# An antibody Fv against an HTH cro/C1-type domain-containing protein

The target was an HTH cro/C1-type domain-containing protein: MSEAMIIDPERLVLVRKTRKIGRPKLAKLTGLSERAIARLEGALNAKGDVPLATVHRIAIALQVRPELLTGQLPFTMAALLPTEVPDCCSCGTCTAH

The starting Fv, numbered sequentially along each chain, was: VH: EVQLEQSGAELMKPGASVKISCKATGYTSSRKFMEWIKQRPGHSLEWIGEISTSAGIAYYNEKVKGKVTFTADASSNTAYMQLSSLTSEDSAVYYCAREDDNIIYWGQGTTLTVSS VL: DIELTQSPATLSVTPGDSVSLSCRASQSVSDLLHWYQQKSHESPRLLIKYADELVSGIPSRFSGSGSGTDFTLSINSVETEDFGVYFCQQFDDDPYTFGGGTKLDIK

All structures and binding effects described here were computed, and none was measured.

## The VH loops facing target Glu10, Leu14 and Lys17

Round 1 made the replacement VH Y59F in CDR-H2, and the complex was predicted to be more stable. VH Tyr59 had rested against target Leu14 and Lys17 and hydrogen-bonded to the Leu14 backbone. Phenylalanine gave up that bond but kept the packing, which suggested that the ring mattered more than its hydroxyl. Among other shifts, VL Tyr96 gained a hydrogen bond to target Lys17, and VH Glu99 lost its hold on target Leu44. This variant became the parent sequence, the design on which further replacements were made.

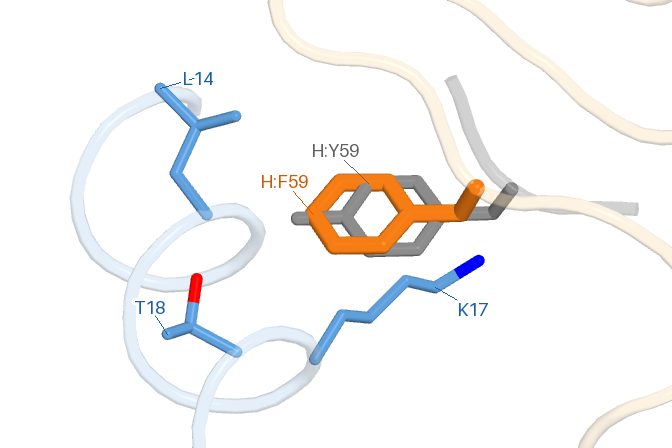
VH Y59F beside target Leu14, Lys17 and Thr18, with the old side chain in gray, the new one in orange and target residues in blue. Here and below, any dashes link polar atoms that lie close in one sampled model; some don't hold up in repeat predictions, and the text doesn't count them.

In terms of predicted binding, round 2, VH F33R in CDR-H1, was neither a gain nor a loss. VH Phe33 had covered target Glu10, Val13 and Leu14. Arginine still touched Val13 and formed a salt bridge with Glu10, but it left Leu14, and VH Ser54 lost its hydrogen bond to target Glu10. The new charge pair may have roughly paid for those losses. The parent sequence kept phenylalanine.

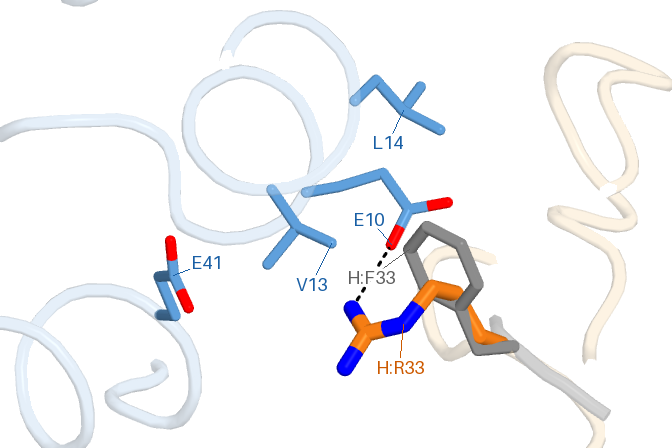
VH F33R with target Glu10, Val13, Leu14 and Glu41.

Round 3, VH F59V, seemed to hurt binding in the model. VH Phe59 had spanned target Leu14 and Lys17, whereas valine reached only Lys17. Although contacts appeared elsewhere, including one between VH Ala55 and target Phe75, a short branched side chain was probably too small to stand in for the ring. Valine was not retained.

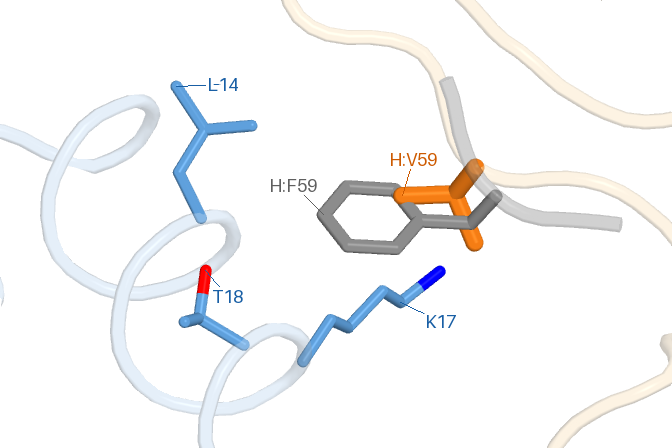
VH F59V with target Leu14, Lys17 and Thr18.

Following VH R31K/K32Y/F59V in round 4, the complex was computed to be less stable. In CDR-H1, VH Arg31 had hydrogen-bonded to the backbone of target Glu41, while lysine found no lasting partner. VH position 32 only grazed target Glu10 as either lysine or tyrosine. VH Val59 again missed target Leu14, and since that replacement had been unfavorable alone, it could account for the decline. All three were dropped.

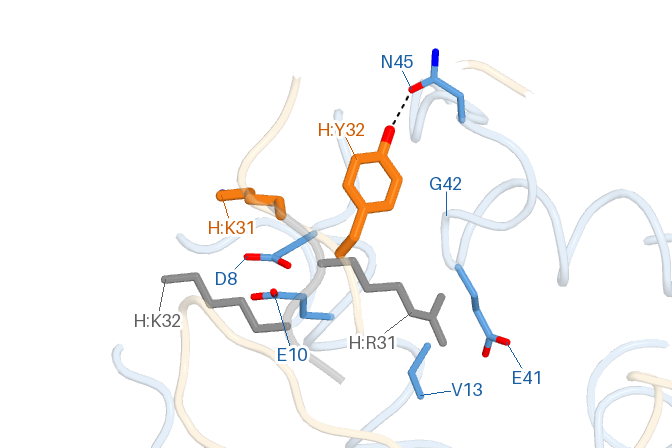
VH R31K/K32Y with target Asp8, Glu10, Val13, Glu41, Gly42 and Asn45.

## Polar and charged contacts across both chains

Round 5 combined VH S52T/D101S with VL S30D and was a step backward from the parent sequence in predicted binding. In CDR-H2, VH Ser52 had hydrogen-bonded to target Glu10, which threonine merely leaned against. In CDR-L1, VL Asp30 touched target Glu34 as serine had, but now brought two negative charges together. VH position 101, in CDR-H3, hardly reached target Asn45 in either form. The lost bond and the repulsion were both plausible causes, and the set was discarded.

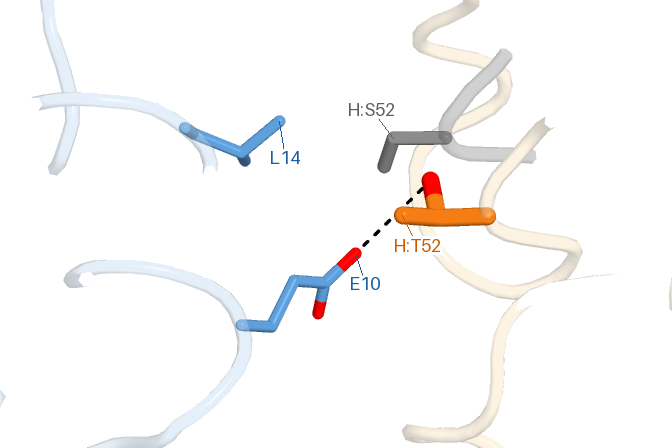
VH S52T with target Glu10 and Leu14.

Taken alone in round 6, VH D101S seemed not to matter for modelled binding. Aspartate and serine both only brushed target Asn45, and a new contact between VH Asn102 and target Leu44 brought no evident benefit. By inference, the previous decline had come from VH S52T, VL S30D or both. The parent sequence was unchanged.

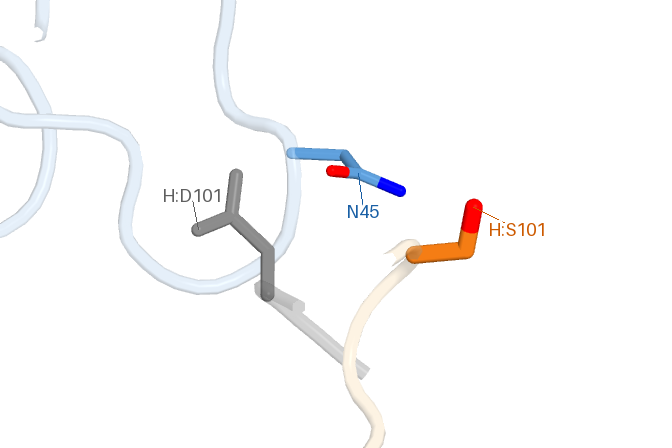
VH D101S near target Asn45, with the old binder laid onto the new pose.

After VL D94S in round 7, the complex was expected to be far less stable. VL Asp94, in CDR-L3, had formed a salt bridge with target Lys17. With serine there, the Fv could not be placed reliably on the target, so there were no new contacts to interpret. A neutral hydroxyl cannot balance a lysine's charge as a carboxylate does, and the result suggested that this pair anchored the interface. Aspartate stayed.

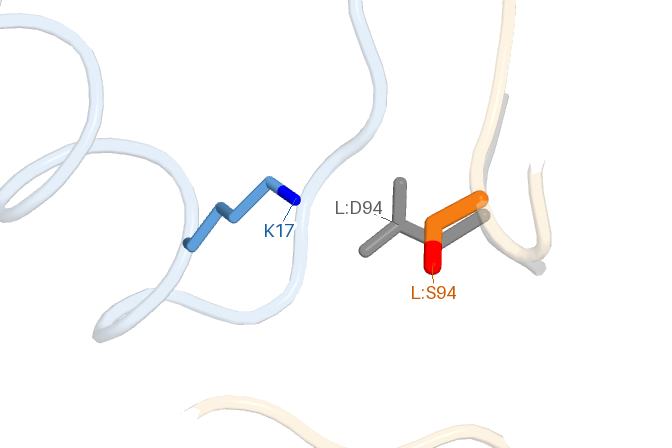
VL D94S with target Lys17.

Round 8, VH R31G, left predicted binding level with that of the parent sequence. The hydrogen bond from VH Arg31 to the backbone of target Glu41 disappeared, and glycine made only a glancing contact with target Glu10. That bond apparently added little overall, perhaps because holding a long, flexible side chain in place has its own cost. The replacement was not carried forward.

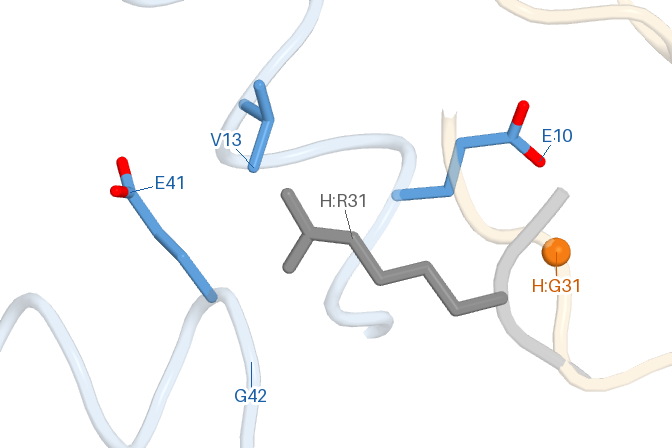
VH R31G with target Glu10, Val13, Glu41 and Gly42.

## The VL loops along the helix bearing target Glu34 and Arg35

In round 9, VL E53N in CDR-L2 seemed to help computed binding. VL Glu53 had formed a salt bridge with target Arg35, whereas asparagine lay against target Leu44. VH Asn102 also gained packing and a backbone hydrogen bond with that leucine, and VL Asp31 picked up a salt bridge with target Arg39. Burying a charge costs it favorable contact with water, so the old pair may have been worth less than the contacts that replaced it. VL Asn53 entered the parent sequence.

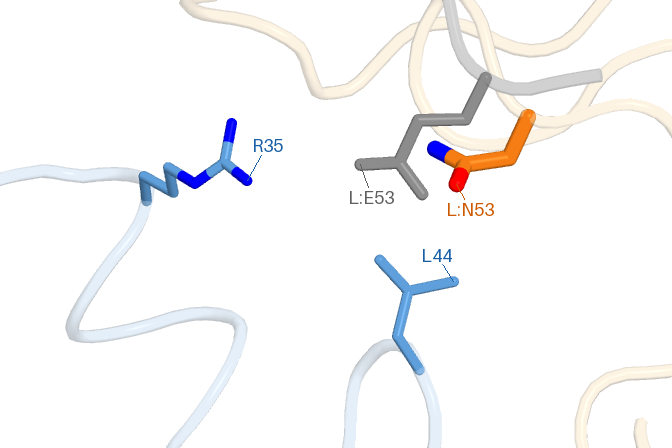
VL E53N with target Arg35 and Leu44.

With VH T53L/I103S and VL L32I together in round 10, the modelled complex was more stable. Neither VH position 53 in CDR-H2 nor VH position 103 in CDR-H3 made a persistent target contact before or after. In CDR-L1, VL Leu32 had touched target Arg23 and Ala38, and isoleucine touched Glu34 and Ala38. Meanwhile, VH Asp101 and Asn102 lost hydrogen bonds to target Asn45 and Leu44, respectively. The contacts did not explain the gain, and no single replacement could be credited. All three were carried forward.

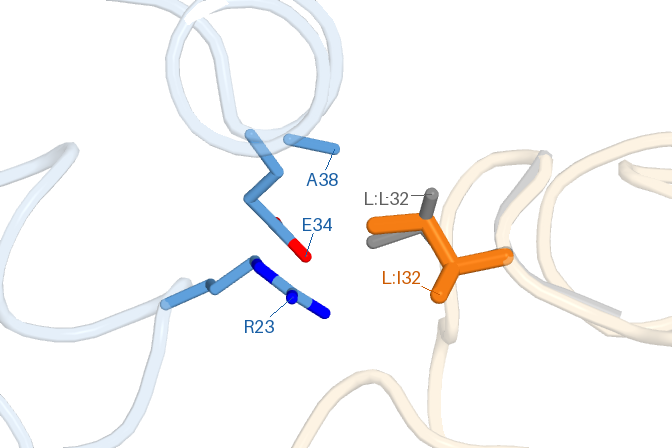
VL L32I with target Arg23, Glu34 and Ala38.

## CDR-L3 at target Pro24 and CDR-H2 at target Lys17

For predicted binding, VL D92F in round 11 was a large step backward. VL Asp92 had sat against target Pro24, close to the like charge of target Glu34. Phenylalanine removed that repulsion and touched both residues, but VL Ser30 lost contact with target Glu34, and VL Asp93 with target Pro24. The rigid ring may have displaced its neighbors, although these changes did not fully explain so large a decline. The parent sequence stood.

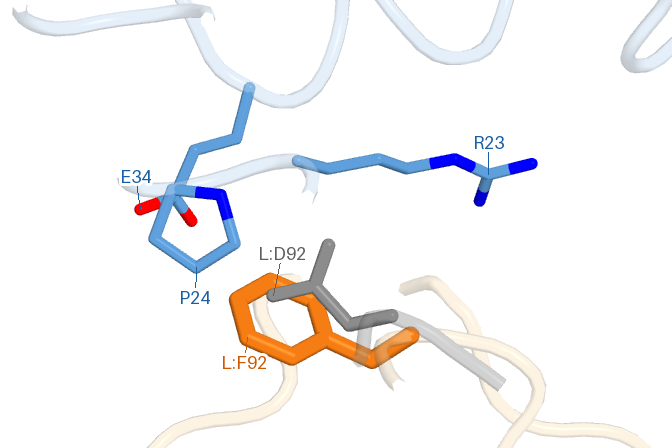
VL D92F with target Arg23, Pro24 and Glu34.

Round 12, VH F59D, appeared to weaken binding in the prediction. Aspartate kept the contact with target Lys17 and added a salt bridge to it, but lost the packing on target Leu14, just as valine had. That lysine already had acidic partners in the Fv, so another probably offered less than a ring covering the leucine. VH Phe59 remained.

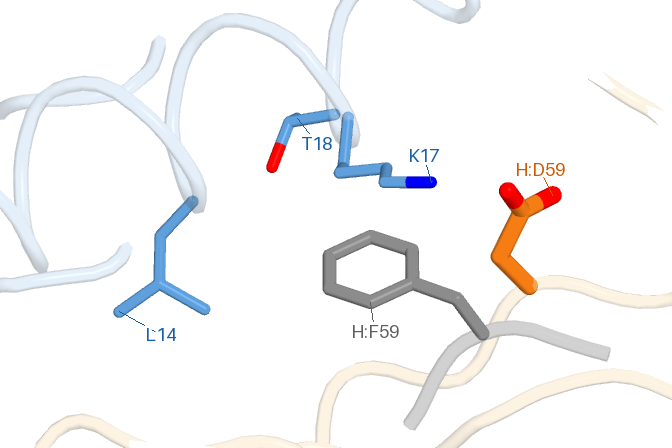
VH F59D with target Leu14, Lys17 and Thr18.

## CDR-H3 and the VL loops from target Glu34 to Asn45

Following VH E99Y and VL I32L/D92L in round 13, the complex was predicted to be more stable. In CDR-H3, VH Glu99 had lacked a steady partner, whereas tyrosine lay on target Ala43 and Leu44, a nonpolar patch suited to a ring. The restored VL Leu32 added target Arg35 to the contacts with Glu34 and Ala38. VL Leu92 touched target Pro24 and Glu34 without aspartate's repulsion and, unlike phenylalanine, left VL Asp93 against Pro24.

Elsewhere, VH Ile57 reached target Met77, VH Ile104 reached target Leu44, and VL Lys49 hydrogen-bonded to target Asn45, while a few other contacts lapsed. Broader nonpolar packing was a likely reason for the gain, but each replacement's share was unknown. All three joined the parent sequence.

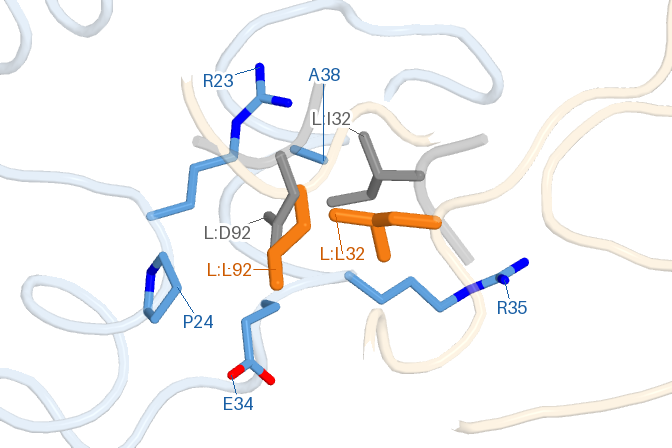
VL I32L/D92L with target Arg23, Pro24, Glu34, Arg35 and Ala38.

Round 14, VH Y99L/D101G/S103N, brought neither a gain nor a loss in computed binding. VH Leu99 covered target Ala43 and Leu44 as tyrosine had. Before and after, VH position 101 only skimmed target Leu44 and Asn45, and VH position 103 scarcely met Leu44. Unless opposing effects cancelled, this patch accepted an aliphatic side chain about as well as an aromatic one. None of the three was adopted.

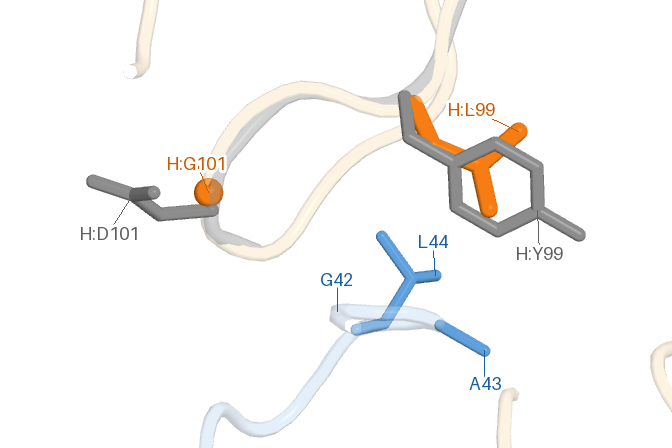
VH Y99L/D101G with target Gly42, Ala43 and Leu44.

In round 15, VL L32S seemed to hurt predicted binding severely. VL Leu32 had lain across target Glu34, Arg35 and Ala38, while serine hardly reached Ala38. VL Tyr50 also lost its packing on target Arg35 and its hydrogen bond to the target Leu44 backbone, and VL Lys49 no longer packed against target Asn45. Leucine probably filled the space over the small alanine and helped seat these neighbors. It was kept.

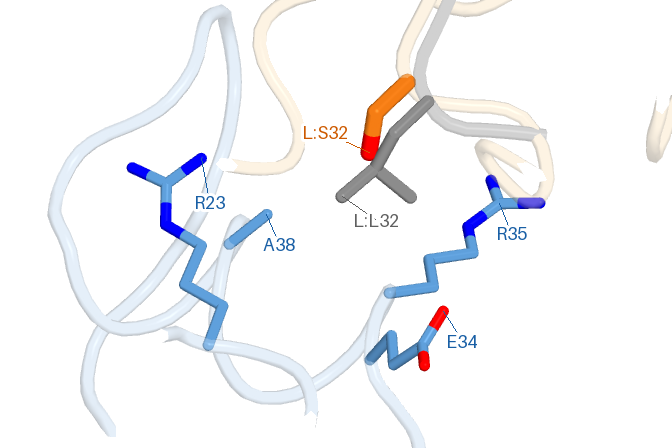
VL L32S with target Arg23, Glu34, Arg35 and Ala38.

## CDR-H2 at target Glu10 and CDR-L3 at target Pro24

After VH S52K in round 16, the complex was computed to be far less stable. VH Ser52 had hydrogen-bonded to target Glu10, and the lysine variant yielded no trustworthy bound arrangement. Although lysine complements glutamate in charge, it was probably too long for a site where serine already reached its partner. Threonine had also lost this hydrogen bond in round 5, consistent with a tight geometric requirement. The parent sequence kept serine.

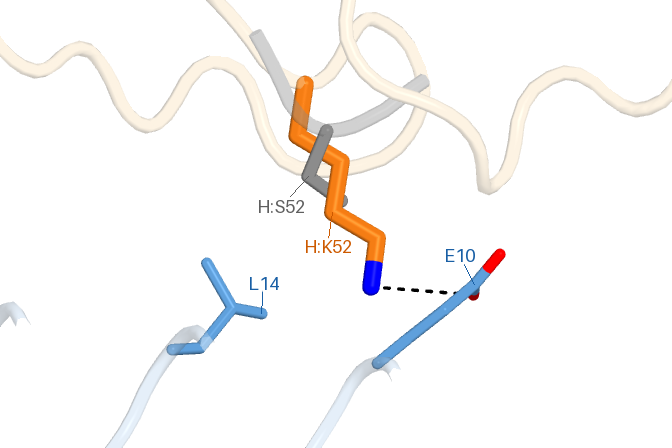
VH S52K with target Glu10 and Leu14.

In terms of modelled binding, round 17, VL D93I, was no better or worse than the parent sequence. Both aspartate and isoleucine rested on target Pro24, which suggested that this contact depended little on charge or polarity. The replacement was not retained.

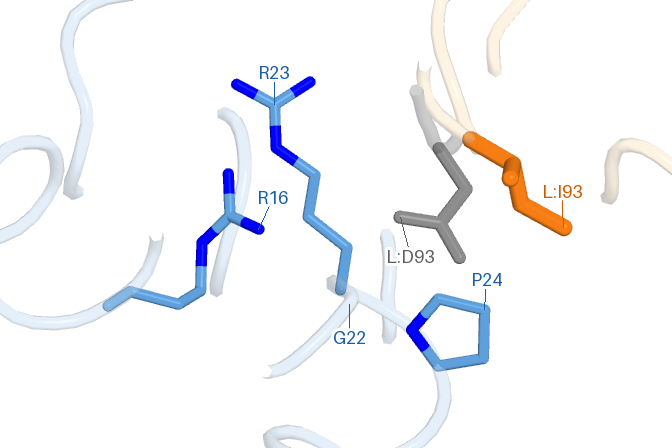
VL D93I with target Arg16, Gly22, Arg23 and Pro24.

## The interface as a whole

The best design was the parent sequence established in round 13, which differed from the start by VH T53L/Y59F/E99Y/I103S and VL E53N/D92L. It was predicted to bind far better than the starting Fv, and its interface was modelled with confidence.

Its sequence was: VH: EVQLEQSGAELMKPGASVKISCKATGYTSSRKFMEWIKQRPGHSLEWIGEISLSAGIAFYNEKVKGKVTFTADASSNTAYMQLSSLTSEDSAVYYCARYDDNSIYWGQGTTLTVSS VL: DIELTQSPATLSVTPGDSVSLSCRASQSVSDLLHWYQQKSHESPRLLIKYADNLVSGIPSRFSGSGSGTDFTLSINSVETEDFGVYFCQQFLDDPYTFGGGTKLDIK

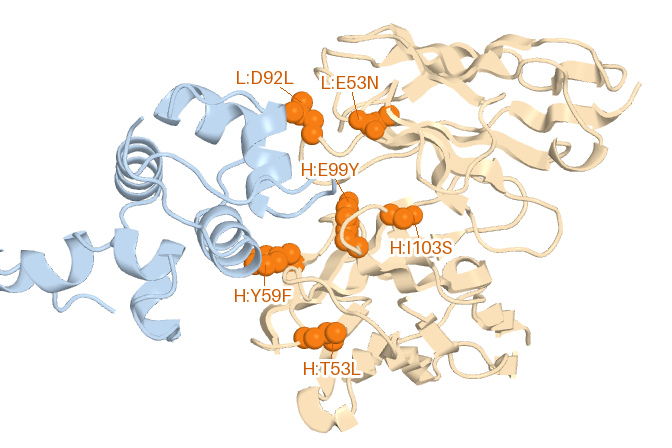
The whole final complex, with the target in pale blue, the Fv in pale orange and the side chains that differ from the start as orange spheres.

Along the helix bearing target Glu10, Leu14 and Lys17, the predictions favored a small hydrogen-bonding serine at VH 52, a phenylalanine ring at VH 59 and a negative charge at VL 94. Over target Ala38, they favored a bulky aliphatic residue at VL 32, and beside target Leu44, a neutral asparagine over glutamate at VL 53. With support only from combined replacements, they also favored tyrosine or leucine at VH 99 against target Ala43 and Leu44, and leucine at VL 92 against target Pro24 and Glu34. VH 31, VH 33, VH 101 and VL 93 tolerated the single replacements tried.

The predictions argued against lysine at VH 52, phenylalanine at VL 92, serine at VL 32 or VL 94, and short side chains at VH 59. Salt bridges differed in their apparent worth, and the designs predicted to bind best kept the one from VL Asp94 to target Lys17 while covering target Leu14, Ala38, Ala43 and Leu44 with hydrophobic side chains of a fitting size.